# Supplementary Note: Antibody Variants Against an Actinomycete HNH Endonuclease Domain

## The starting design and how it sat

The target was an HNH endonuclease 5 domain-containing protein from Actinomycetes, possibly a single domain of a longer protein. HNH domains are small nuclease modules named for their conserved histidine and asparagine residues. The binder was an antibody Fv, a heavy and a light variable domain. Every structure and every outcome below was computed; nothing was measured at the bench.

Target sequence: MPKRPCLICGVLSNDSRCPAHQRRRSTMERSRRAQAVAAHRAQHGNWCPGWQRDAHAADDLTADHVTPVAAGGSESGPLQCLCRSCNSRKRDSIERG

Starting design: VH: EVKLLESGGGLVQPGGSLKLSCAASGFTFSDYYMNWVRQAPGKGLEWIGEISRSGGTINYTPSLKDKFIISRDNAKNTLYLQMIKVRSEDTALYYCVRRKEEFSPPDSWGQGTLVTVSA VL: QAVVTQESALTTSPGETVTLTCRSSTGAVTEFSYLNWVQEKPDHLFTGLIGGVSNRLPGVPARFSGSLIGDKAALTITGAQTEDEAIYFCALIVNRLEVFGGGTKLTVL

The predicted pose of the binder on its target:
């Protein structure tokens, strides 16, 4: 692809963000997800709300967008905490639809 | 179209029992969490409890868990609320409420059924 | 035990911007809080407006928006209309329990 100005600083790059702003974005995303899991645990414990199954105890909680970015959701949109398997079930249901 | 229709309300004496129903149509009932919410005269909303899709998990407002039993029959597309030893403060409109997932926003409400507890 | 606090009543006029707030006794409302805004119109007609802090539900007019103001959730109606006269509840889910606020009666004159 032709190089384009970074959305943040205008430096020409191979992506919509230059490498420095891409690294900053990735760090911010990891921190936000960690905060989401911590907040969920503080409020609800090691509990998965479930995806197309009943809620259940789980200790492998991960945070992901309520509406995936690939499906048109905002990167800054709300996060939800689900266990790994329920996040996988959610991804599968979205790919089918 | 999604429809939730509560029934079984009416006049009941203190200490009596009453079982409310909510008939669901227009969606796959067993795919949804179901909730009961009530509104006493001159007061706001009070969440009573939630039952999971299968009925395997039921959560209640702690002060109400000894007074109410939530159940569902997925073959009949019906949600139930059994009220035990009712008191005057249980006078309220009782609403059937649907959620796709635990913690998701409610997306459908019934019109409510009135329970009046009066000697 | 969570207590959710809202203004009891607010008055606005058609075309004005009005903001309703929702506070939790258990701590600050954050972007990670499980929170809902619900509208009650006459004859007990309930409609969901906002899921989470800011996610407008399908079919809800764009004049309704959700946000955070400090440690509180806020529902803002930009350009209020006479049909927006209603009672507005916020609800918070903590420890798998849902707690409603007392509701805000919005009068549009």
């Amino acid at each position: 692809m032709p190089k384009r100005p970074c959305l943040i600083c205008g430096v020409l790059s191979n992506d919509s963000r230059c490498p420095a702003h891409q690294r900053r974005r990735s760090t911010m995303e990891r921190s936000r997800r960690a905060q989401a899991v911590a907040a969920h645990r503080a409020q609800h414990g090691n509990w998965c709300p479930g995806w197309q199954r009943d809620a259940h105890a789980a200790d492998d909680l991960t945070a992901d967008h309520v509406t995936p970015v690939a499906a048109g959701g905002s990167e800054s949109g709300p996060l939800q905490c689900l266990c790994r398997s329920c996040n996988s079930r959610k991804r599968d249901s979205i790919e089918r639809g | 179209e999604v429809k939730l229709l509560e029934s079984g309300g009416g006049l009941v004496q203190p200490g009596g029992s009453l079982k409310l129903s909510c008939a669901a149509s227009g969606f796959t009932f067993s795919d949804y969490y179901m909730n009961w919410v009530r509104q006493a005269p001159g007061k706001g909303l009070e969440w009573i409890g939630e039952i999971s899709r299968s009925g395997g998990t039921i959560n209640y407002t702690p002060s109400l868990k000894d007074k109410f039993i939530i159940s569902r029959d997925n073959a009949k597309n019906t949600l139930y609320l059994q009220m035990i030893k009712v008191r005057s403060e249980d006078t309220a409109l009782y609403y059937c409420v649907r959620r796709k997932e635990e913690f998701s926003p409610p997306d459908s409400w019934g019109q409510g059924t009135l329970v009046t507890v009066s000697a | 035990q969570a207590v959710v606090t809202q203004e009891s009543a607010l008055t606005t006029s058609p075309g004005e911007t009005v903001t309703l707030t929702c506070r939790s006794s258990t701590g600050a409302v954050t972007e990670f809080s499980y929170l809902n805004w619900v509208q009650e119109k006459p004859d007990h007609l309930f409609t969901g407006l906002i899921g989470g802090v800011s996610n407008r539900l399908p079919g809800v007019p764009a004049r309704f928006s959700g946000s955070l103001i400090g440690d509180k959730a806020a529902l803002t109606i930009t350009g209020a209309q006479t049909e927006d006269e209603a009672i507005y509840f916020c609800a918070l889910i903590v420890n798998r329990l849902e707690v409603f606020g007392g509701g805000t009666k919005l009068t549009v004159l």

Residues were numbered sequentially along each chain, not by an antibody scheme.

In the starting model, the heavy chain covered the target loop from Trp47 to Ala55. Heavy Tyr33, in H1, hydrogen-bonded through its side chain to the backbone of target Ala55. In H2, heavy Ser52 and Ser54 bonded to target Asp54, while heavy Arg53 lay over target Gln52 and Arg53. In H3, heavy Glu101, Glu102 and Phe103 met target Trp51, Trp47, Pro49 and His44. The light chain sat on the target's helices: Glu31 formed a salt bridge with target Arg32, Phe32 lay against target Arg32, Gln35, Ala36 and Ala39, and Tyr34 bonded to target His40. Light Asn95 and Arg96, in L3, reached target Gln43, His44 and Trp47.

## Loops H1, H2 and L3

The first variant combined heavy aspartate 31 to serine, heavy serine 54 to glycine and light isoleucine 93 to arginine. Heavy Asp31 had no lasting contact, heavy Ser54 hydrogen-bonded to target Asp54, and light Ile93 only grazed target Gln43 and His44. The variant ranked worse than the starting design, which remained the running best. None of the three new residues could be placed reliably in the model. Glycine has no side chain with which to replace the serine's hydrogen bond, which may have contributed, but the three effects could not be separated.

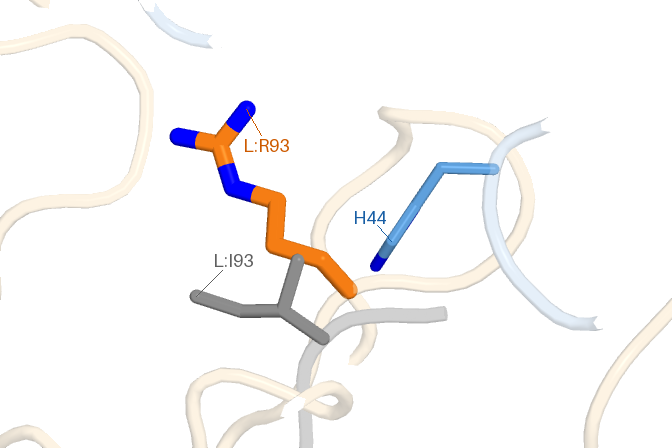
Light isoleucine 93 to arginine beside target His44, with the old side chain in gray, the new one in orange and the target residue in blue. Here and below, any dashes link polar atoms that lie close in one sampled model; the text goes by what most predictions agree on, which may be fewer bonds.

## Loop H3 over the tryptophan loop

The next variant carried heavy glutamate 101 to threonine, heavy glutamate 102 to glutamine and heavy serine 104 to leucine. Heavy Glu101 had rested on target Trp51 and hydrogen-bonded to the backbone of target Gln52. Heavy Glu102 had bonded to target Trp47 and touched target Pro49 and Ala55, while heavy Ser104 had made no steady contact. Together the mutations were predicted to improve binding, and all three were carried forward in a new running best. Heavy Thr101 lay on target Pro49 and Trp51, heavy Gln102 kept the bond to target Trp47 and the contact with Pro49, and heavy Leu104 reached target Val66. One plausible reason is that glutamine preserved the hydrogen bond without placing a charge beside nonpolar Pro49, although no single mutation was isolated.

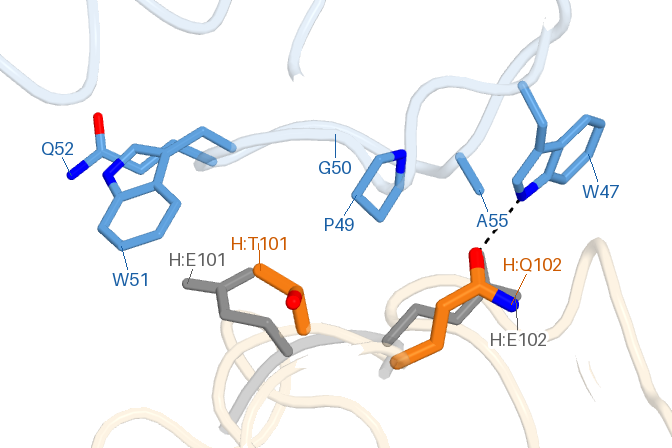
Heavy glutamate 102 to glutamine and glutamate 101 to threonine, with target Trp47, Pro49, Gly50, Trp51, Gln52 and Ala55.

## Loop L2 facing the target's strand

A single mutation followed, light glycine 52 to tyrosine. The glycine had made only slight contact with target Pro78. This variant ranked better, and light Tyr52 joined the running best. The new side chain lay against target Val66, Pro78 and Gln80. Since nothing else was mutated, the gain belonged to this change, probably because a large aromatic side chain covered surface that glycine had left bare. Elsewhere, heavy Tyr33 regained its bond to the backbone of target Ala55, which had been absent from the previous model.

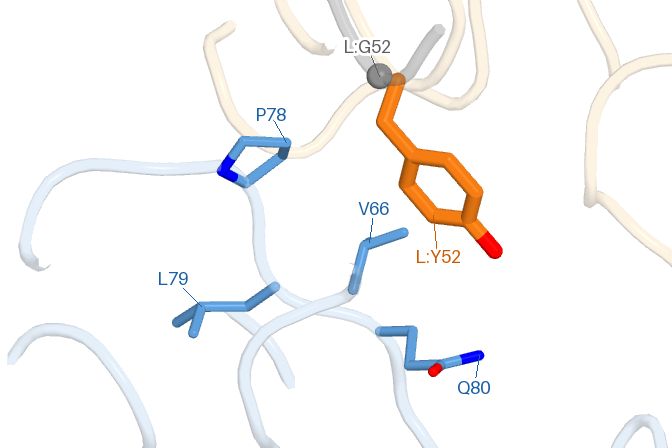
Light glycine 52 to tyrosine, with target Val66, Pro78, Leu79 and Gln80.

The same position changed again in a variant with light tyrosine 52 to isoleucine, heavy serine 52 to phenylalanine and light isoleucine 93 to valine. Light Tyr52 held the contacts just described, heavy Ser52 hydrogen-bonded to target Asp54 and lay against it, and light Ile93 grazed target His44. The trio was predicted to be harmful, so the running best stood. Light Ile52 still touched the same three target residues, and light Val93 remained marginal. Heavy Phe52 spread over target Trp47, Asp54 and Ala55 but lost the bond to Asp54. A nonpolar ring cannot satisfy a charged aspartate, a possible reason for the decline, though the mutations were not tested apart.

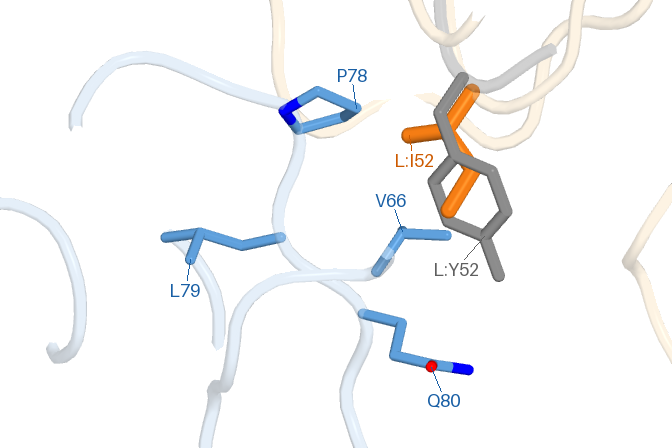
Light tyrosine 52 to isoleucine, with target Val66, Pro78, Leu79 and Gln80.

Light tyrosine 52 to methionine was then tried alone, replacing the ring that rested on target Val66, Pro78 and Gln80. It was inferior by the score, and tyrosine stayed. Yet light Met52 touched all three of those residues and target Leu79 as well, so the contacts did not explain the result. Loss of the aromatic ring is one possibility.

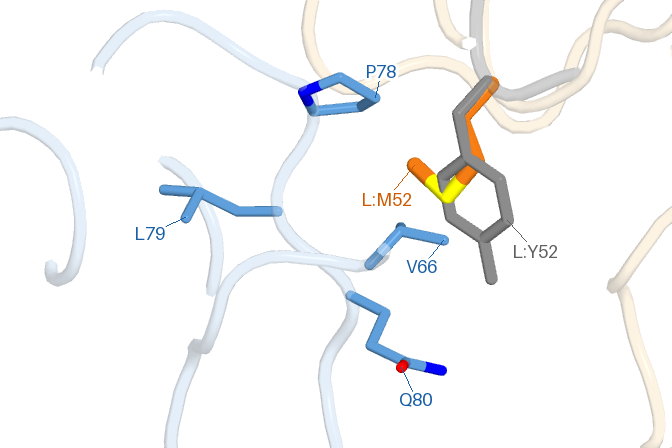
Light tyrosine 52 to methionine, with target Val66, Pro78, Leu79 and Gln80.

## Loop L3 near Trp47, with L1 and H3

Light arginine 96 to serine was another single mutation. The arginine had lain against target Trp47. The variant ranked worse and was not kept. Light Ser96 made only faint contact with target His44 and Trp47, and its shorter side chain may have given up useful coverage of the tryptophan.

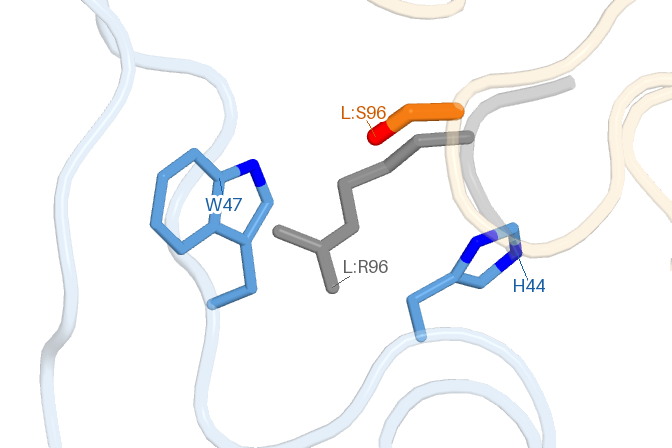
Light arginine 96 to serine, with target His44 and Trp47.

The following variant joined light arginine 96 to lysine with light tyrosine 34 to tryptophan and heavy leucine 104 to serine. Light Arg96 still lay on target Trp47, light Tyr34 hydrogen-bonded to target His40 and rested on His40 and His44, and heavy Leu104 lightly touched target Trp51, Val66 and Gln80. The combination was predicted to be harmless, neither gaining nor losing appreciably, and the running best was unchanged. Light Lys96 had only weak contact with target Trp47, and heavy Ser104 had none that lasted. Light Trp34 lost the hydrogen bond but covered target His40, His44 and Pro49; its broad aromatic surface may have offset that loss.

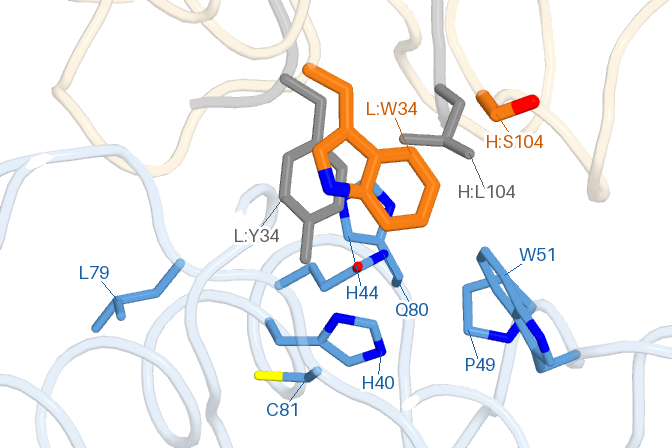
Light tyrosine 34 to tryptophan and heavy leucine 104 to serine, with target His40, His44, Pro49, Trp51, Leu79, Gln80 and Cys81.

## Loops H2 and H3 around Asp54 and Trp47

Next came heavy serine 54 to glycine, heavy glutamine 102 to tyrosine and light isoleucine 93 to arginine. Heavy Ser54 had bonded to target Asp54 through both backbone and side chain, heavy Gln102 had bonded to target Trp47 and touched Pro49, and light Ile93 had grazed target His44. The score was essentially level with the running best, which was retained. Heavy Gly54 kept only a light touch on target Asp54, while light Arg93 bonded to target His44 through its own backbone. Heavy Tyr102 lost the hydrogen bond but lay against target Trp47 and Pro49, and this aromatic contact may have compensated.

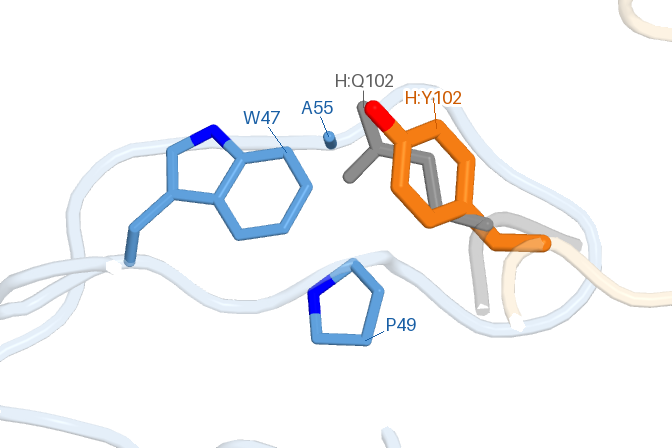
Heavy glutamine 102 to tyrosine, with target Trp47, Pro49 and Ala55.

Heavy arginine 53 to serine was then combined with light isoleucine 93 to serine and light arginine 96 to lysine. The side chain of heavy Arg53 had bonded to the backbone of target Gln52 and lain over target Gln52 and Arg53, while its own backbone had bonded to target Asp54. Light Ile93 had grazed target His44, and light Arg96 had covered target Trp47. The variant was predicted to impair binding, and none of it was kept. Heavy Ser53 merely skimmed target Arg53 and Asp54, probably because its side chain was too short. Light Ser93 was as marginal as the isoleucine, whereas light Lys96 stayed on target Trp47 and added hydrogen bonds to His44. The losses at heavy 53 fit the outcome but were not isolated.

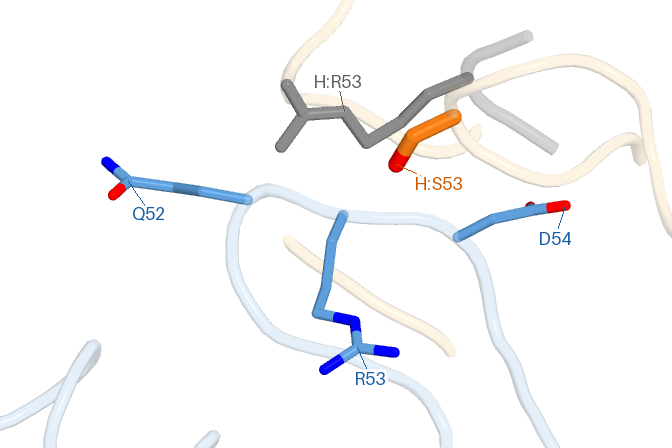
Heavy arginine 53 to serine, with target Gln52, Arg53 and Asp54.

## Light loops L1, L2 and L3

The next variant held light glutamate 31 to aspartate, light arginine 96 to glycine and light leucine 97 to valine. Light Glu31 had formed the salt bridge with target Arg32, light Arg96 had lain on target Trp47, and light Leu97 had lacked a steady contact. It ranked worse, leaving the running best intact. Light Asp31 lost the salt bridge, light Gly96 only grazed target His44, and light Val97 was as idle as the leucine. Aspartate carries the same charge on a shorter side chain, so reach may have been the problem, but the mutations came as a set.

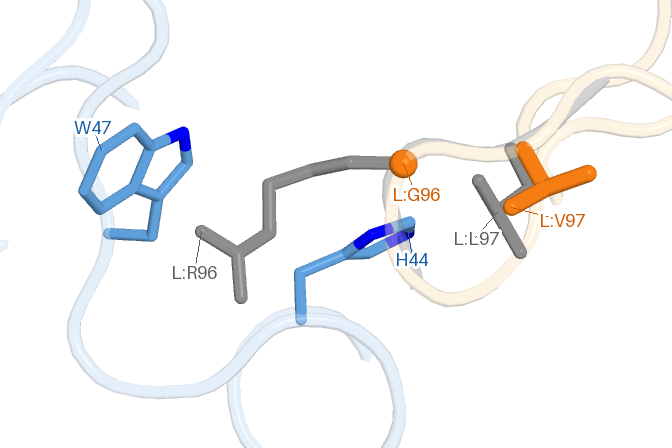
Light arginine 96 to glycine and leucine 97 to valine, with target His44 and Trp47.

Light tyrosine 52 to lysine appeared with heavy glutamine 102 to phenylalanine and light arginine 96 to methionine. Light Tyr52 had covered target Val66, Pro78 and Gln80, heavy Gln102 had bonded to target Trp47 and touched Pro49, and light Arg96 had lain on Trp47. This variant was predicted to bind much worse and was discarded. Light Lys52 kept target Val66 and Pro78 and bonded to the backbone of target Leu79, and light Met96 touched target His44 and Trp47. Heavy Phe102, however, retained only a trace of contact with target Trp47. Having no polar group, it could not replace the hydrogen bond, which may account for part of the large drop.

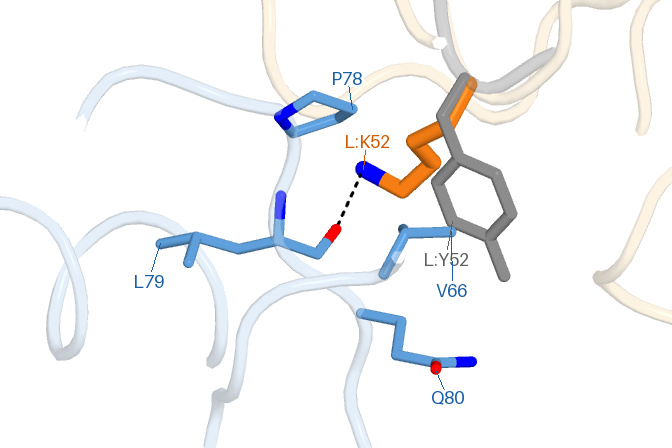
Light tyrosine 52 to lysine, with target Val66, Pro78, Leu79 and Gln80.

Another set comprised light tyrosine 34 to valine, heavy serine 54 to asparagine and light arginine 96 to tryptophan. Light Tyr34 had bonded to target His40 and rested on His40 and His44, heavy Ser54 had bonded twice to target Asp54, and light Arg96 had lain on target Trp47. No appreciable change was predicted, and the running best remained in place. Heavy Asn54 kept a side-chain bond to target Asp54, light Val34 only grazed target His44, and light Trp96 found no steady partner. The contacts did not explain why these losses cost so little.

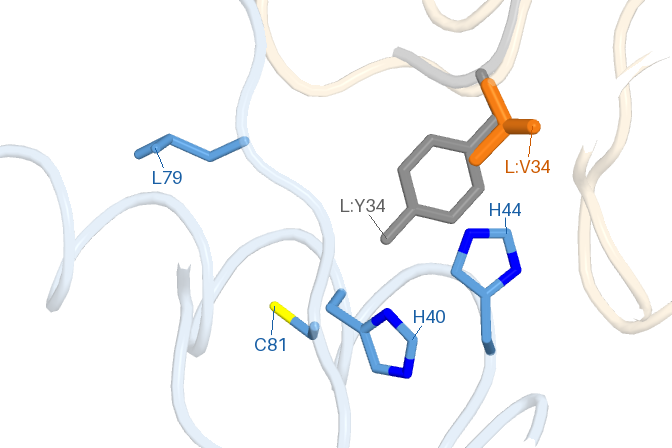
Light tyrosine 34 to valine, with target His40, His44, Leu79 and Cys81.

Light arginine 96 to phenylalanine was tested by itself, again replacing a side chain that lay on target Trp47. It proved neutral by the score, so arginine was retained. Light Phe96 rested on target His44 and Trp47, and its backbone bonded to His44. An aromatic ring probably served about as well as arginine against the tryptophan.

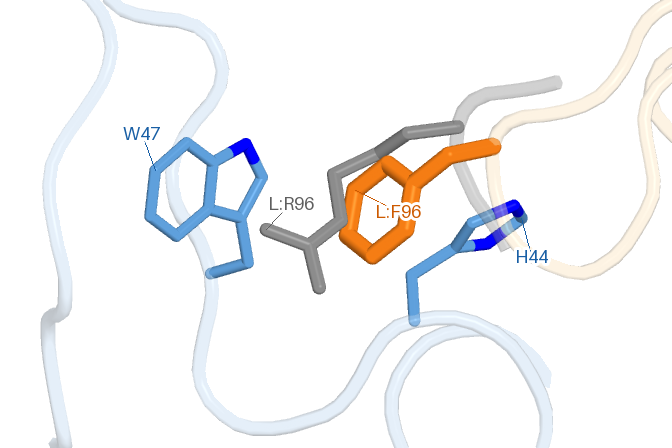
Light arginine 96 to phenylalanine, with target His44 and Trp47.

Light phenylalanine 32 to aspartate was joined by light tyrosine 34 to glutamate and heavy glycine 55 to alanine. Light Phe32 had lain across target Arg32, Gln35, Ala36 and Ala39, light Tyr34 had bonded to target His40, and heavy Gly55 had lightly touched target Asp54. The predicted effect was strongly harmful, and the running best was kept. None of the three replacements could be positioned with confidence. Exchanging a large nonpolar ring for a small charged group beside the target's alanines was a likely contributor, although its share was unresolved.

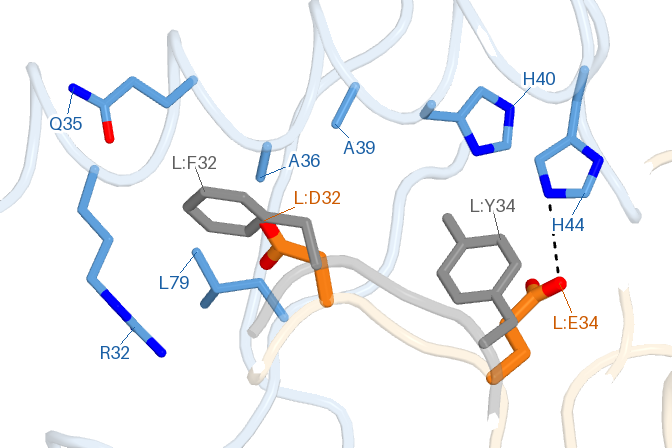
Light phenylalanine 32 to aspartate and tyrosine 34 to glutamate, with target Arg32, Gln35, Ala36, Ala39, His40, His44 and Leu79.

## Loops H2, H3 and L3 together

A further variant combined heavy arginine 53 to glutamine, heavy lysine 100 to glutamate and light arginine 96 to threonine. Heavy Arg53 had bonded to the backbone of target Gln52 and to Asp54, heavy Lys100 had made no steady contact, and light Arg96 had lain on target Trp47. The variant was superior by the score, and all three mutations entered the running best. The side chain of heavy Gln53 hydrogen-bonded to the backbones of target Pro49, Arg53 and Ala55, and its own backbone still bonded to Asp54. Heavy Glu100 rested on target Trp51, while light Thr96 only grazed target His44. Glutamine may have suited the site by offering polar groups without a positive charge near target Arg53, but the gain belonged to the set.

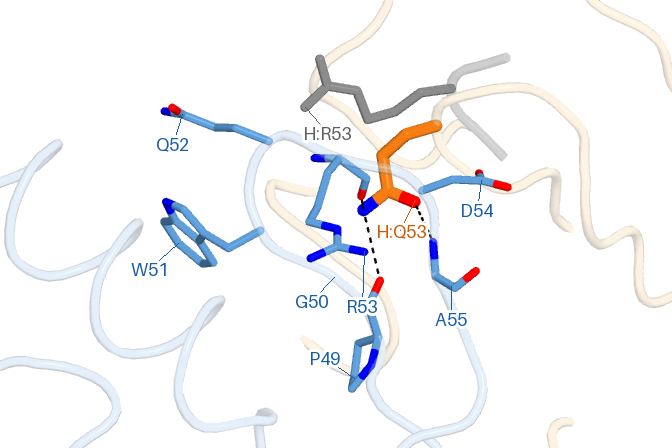
Heavy arginine 53 to glutamine, with target Pro49, Gly50, Trp51, Gln52, Arg53, Asp54 and Ala55.

## The final complex

This last running best was the overall best, and it ranked far better than the starting design. It carried heavy Gln53, Glu100, Thr101, Gln102 and Leu104, with light Tyr52 and Thr96.

Final design: VH: EVKLLESGGGLVQPGGSLKLSCAASGFTFSDYYMNWVRQAPGKGLEWIGEISQSGGTINYTPSLKDKFIISRDNAKNTLYLQMIKVRSEDTALYYCVRRETQFLPPDSWGQGTLVTVSA VL: QAVVTQESALTTSPGETVTLTCRSSTGAVTEFSYLNWVQEKPDHLFTGLIGYVSNRLPGVPARFSGSLIGDKAALTITGAQTEDEAIYFCALIVNTLEVFGGGTKLTVL

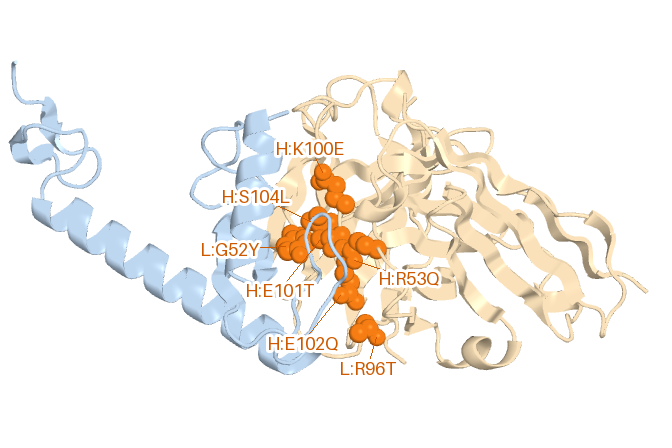
The whole final complex, with the target in pale blue, the binder in pale orange and the side chains that differ from the start as orange spheres.

## What this target wanted from a binder

The predictions favored a heavy chain that met the target's Trp47 to Ala55 loop with polar side chains able to hydrogen-bond. At heavy 53, glutamine appeared in an improved set and serine in a poorer one, which favored reach as well as polarity. Heavy Ser52 bonded to target Asp54, and the set that put phenylalanine there ranked worse. Heavy 54 was less clear, since glycine occurred in both a worse and a neutral set. At heavy 102, glutamine was favored, tyrosine was tolerated in one set, and phenylalanine accompanied a large loss. Heavy Thr101, Leu104 and Glu100 arrived in improved sets, but their separate worth was unknown; returning position 104 to serine was part of a neutral set.

On the light chain, the firmest lesson was tyrosine at position 52, over target Val66 and Pro78. It beat glycine and methionine in single changes, and the sets carrying isoleucine or lysine also fell short. The predictions also favored keeping Glu31 for target Arg32 and the nonpolar ring of Phe32 against the helix, though both were tested only within sets. Light 34 accepted tryptophan or valine in neutral sets, while glutamate came with a large loss. Light 96 gave no simple rule: serine alone was worse, phenylalanine alone was neutral, and threonine arrived in an improved set. Above all, the predictions advised against acidic groups at light 32 and 34, and against shortening side chains that reach a polar partner.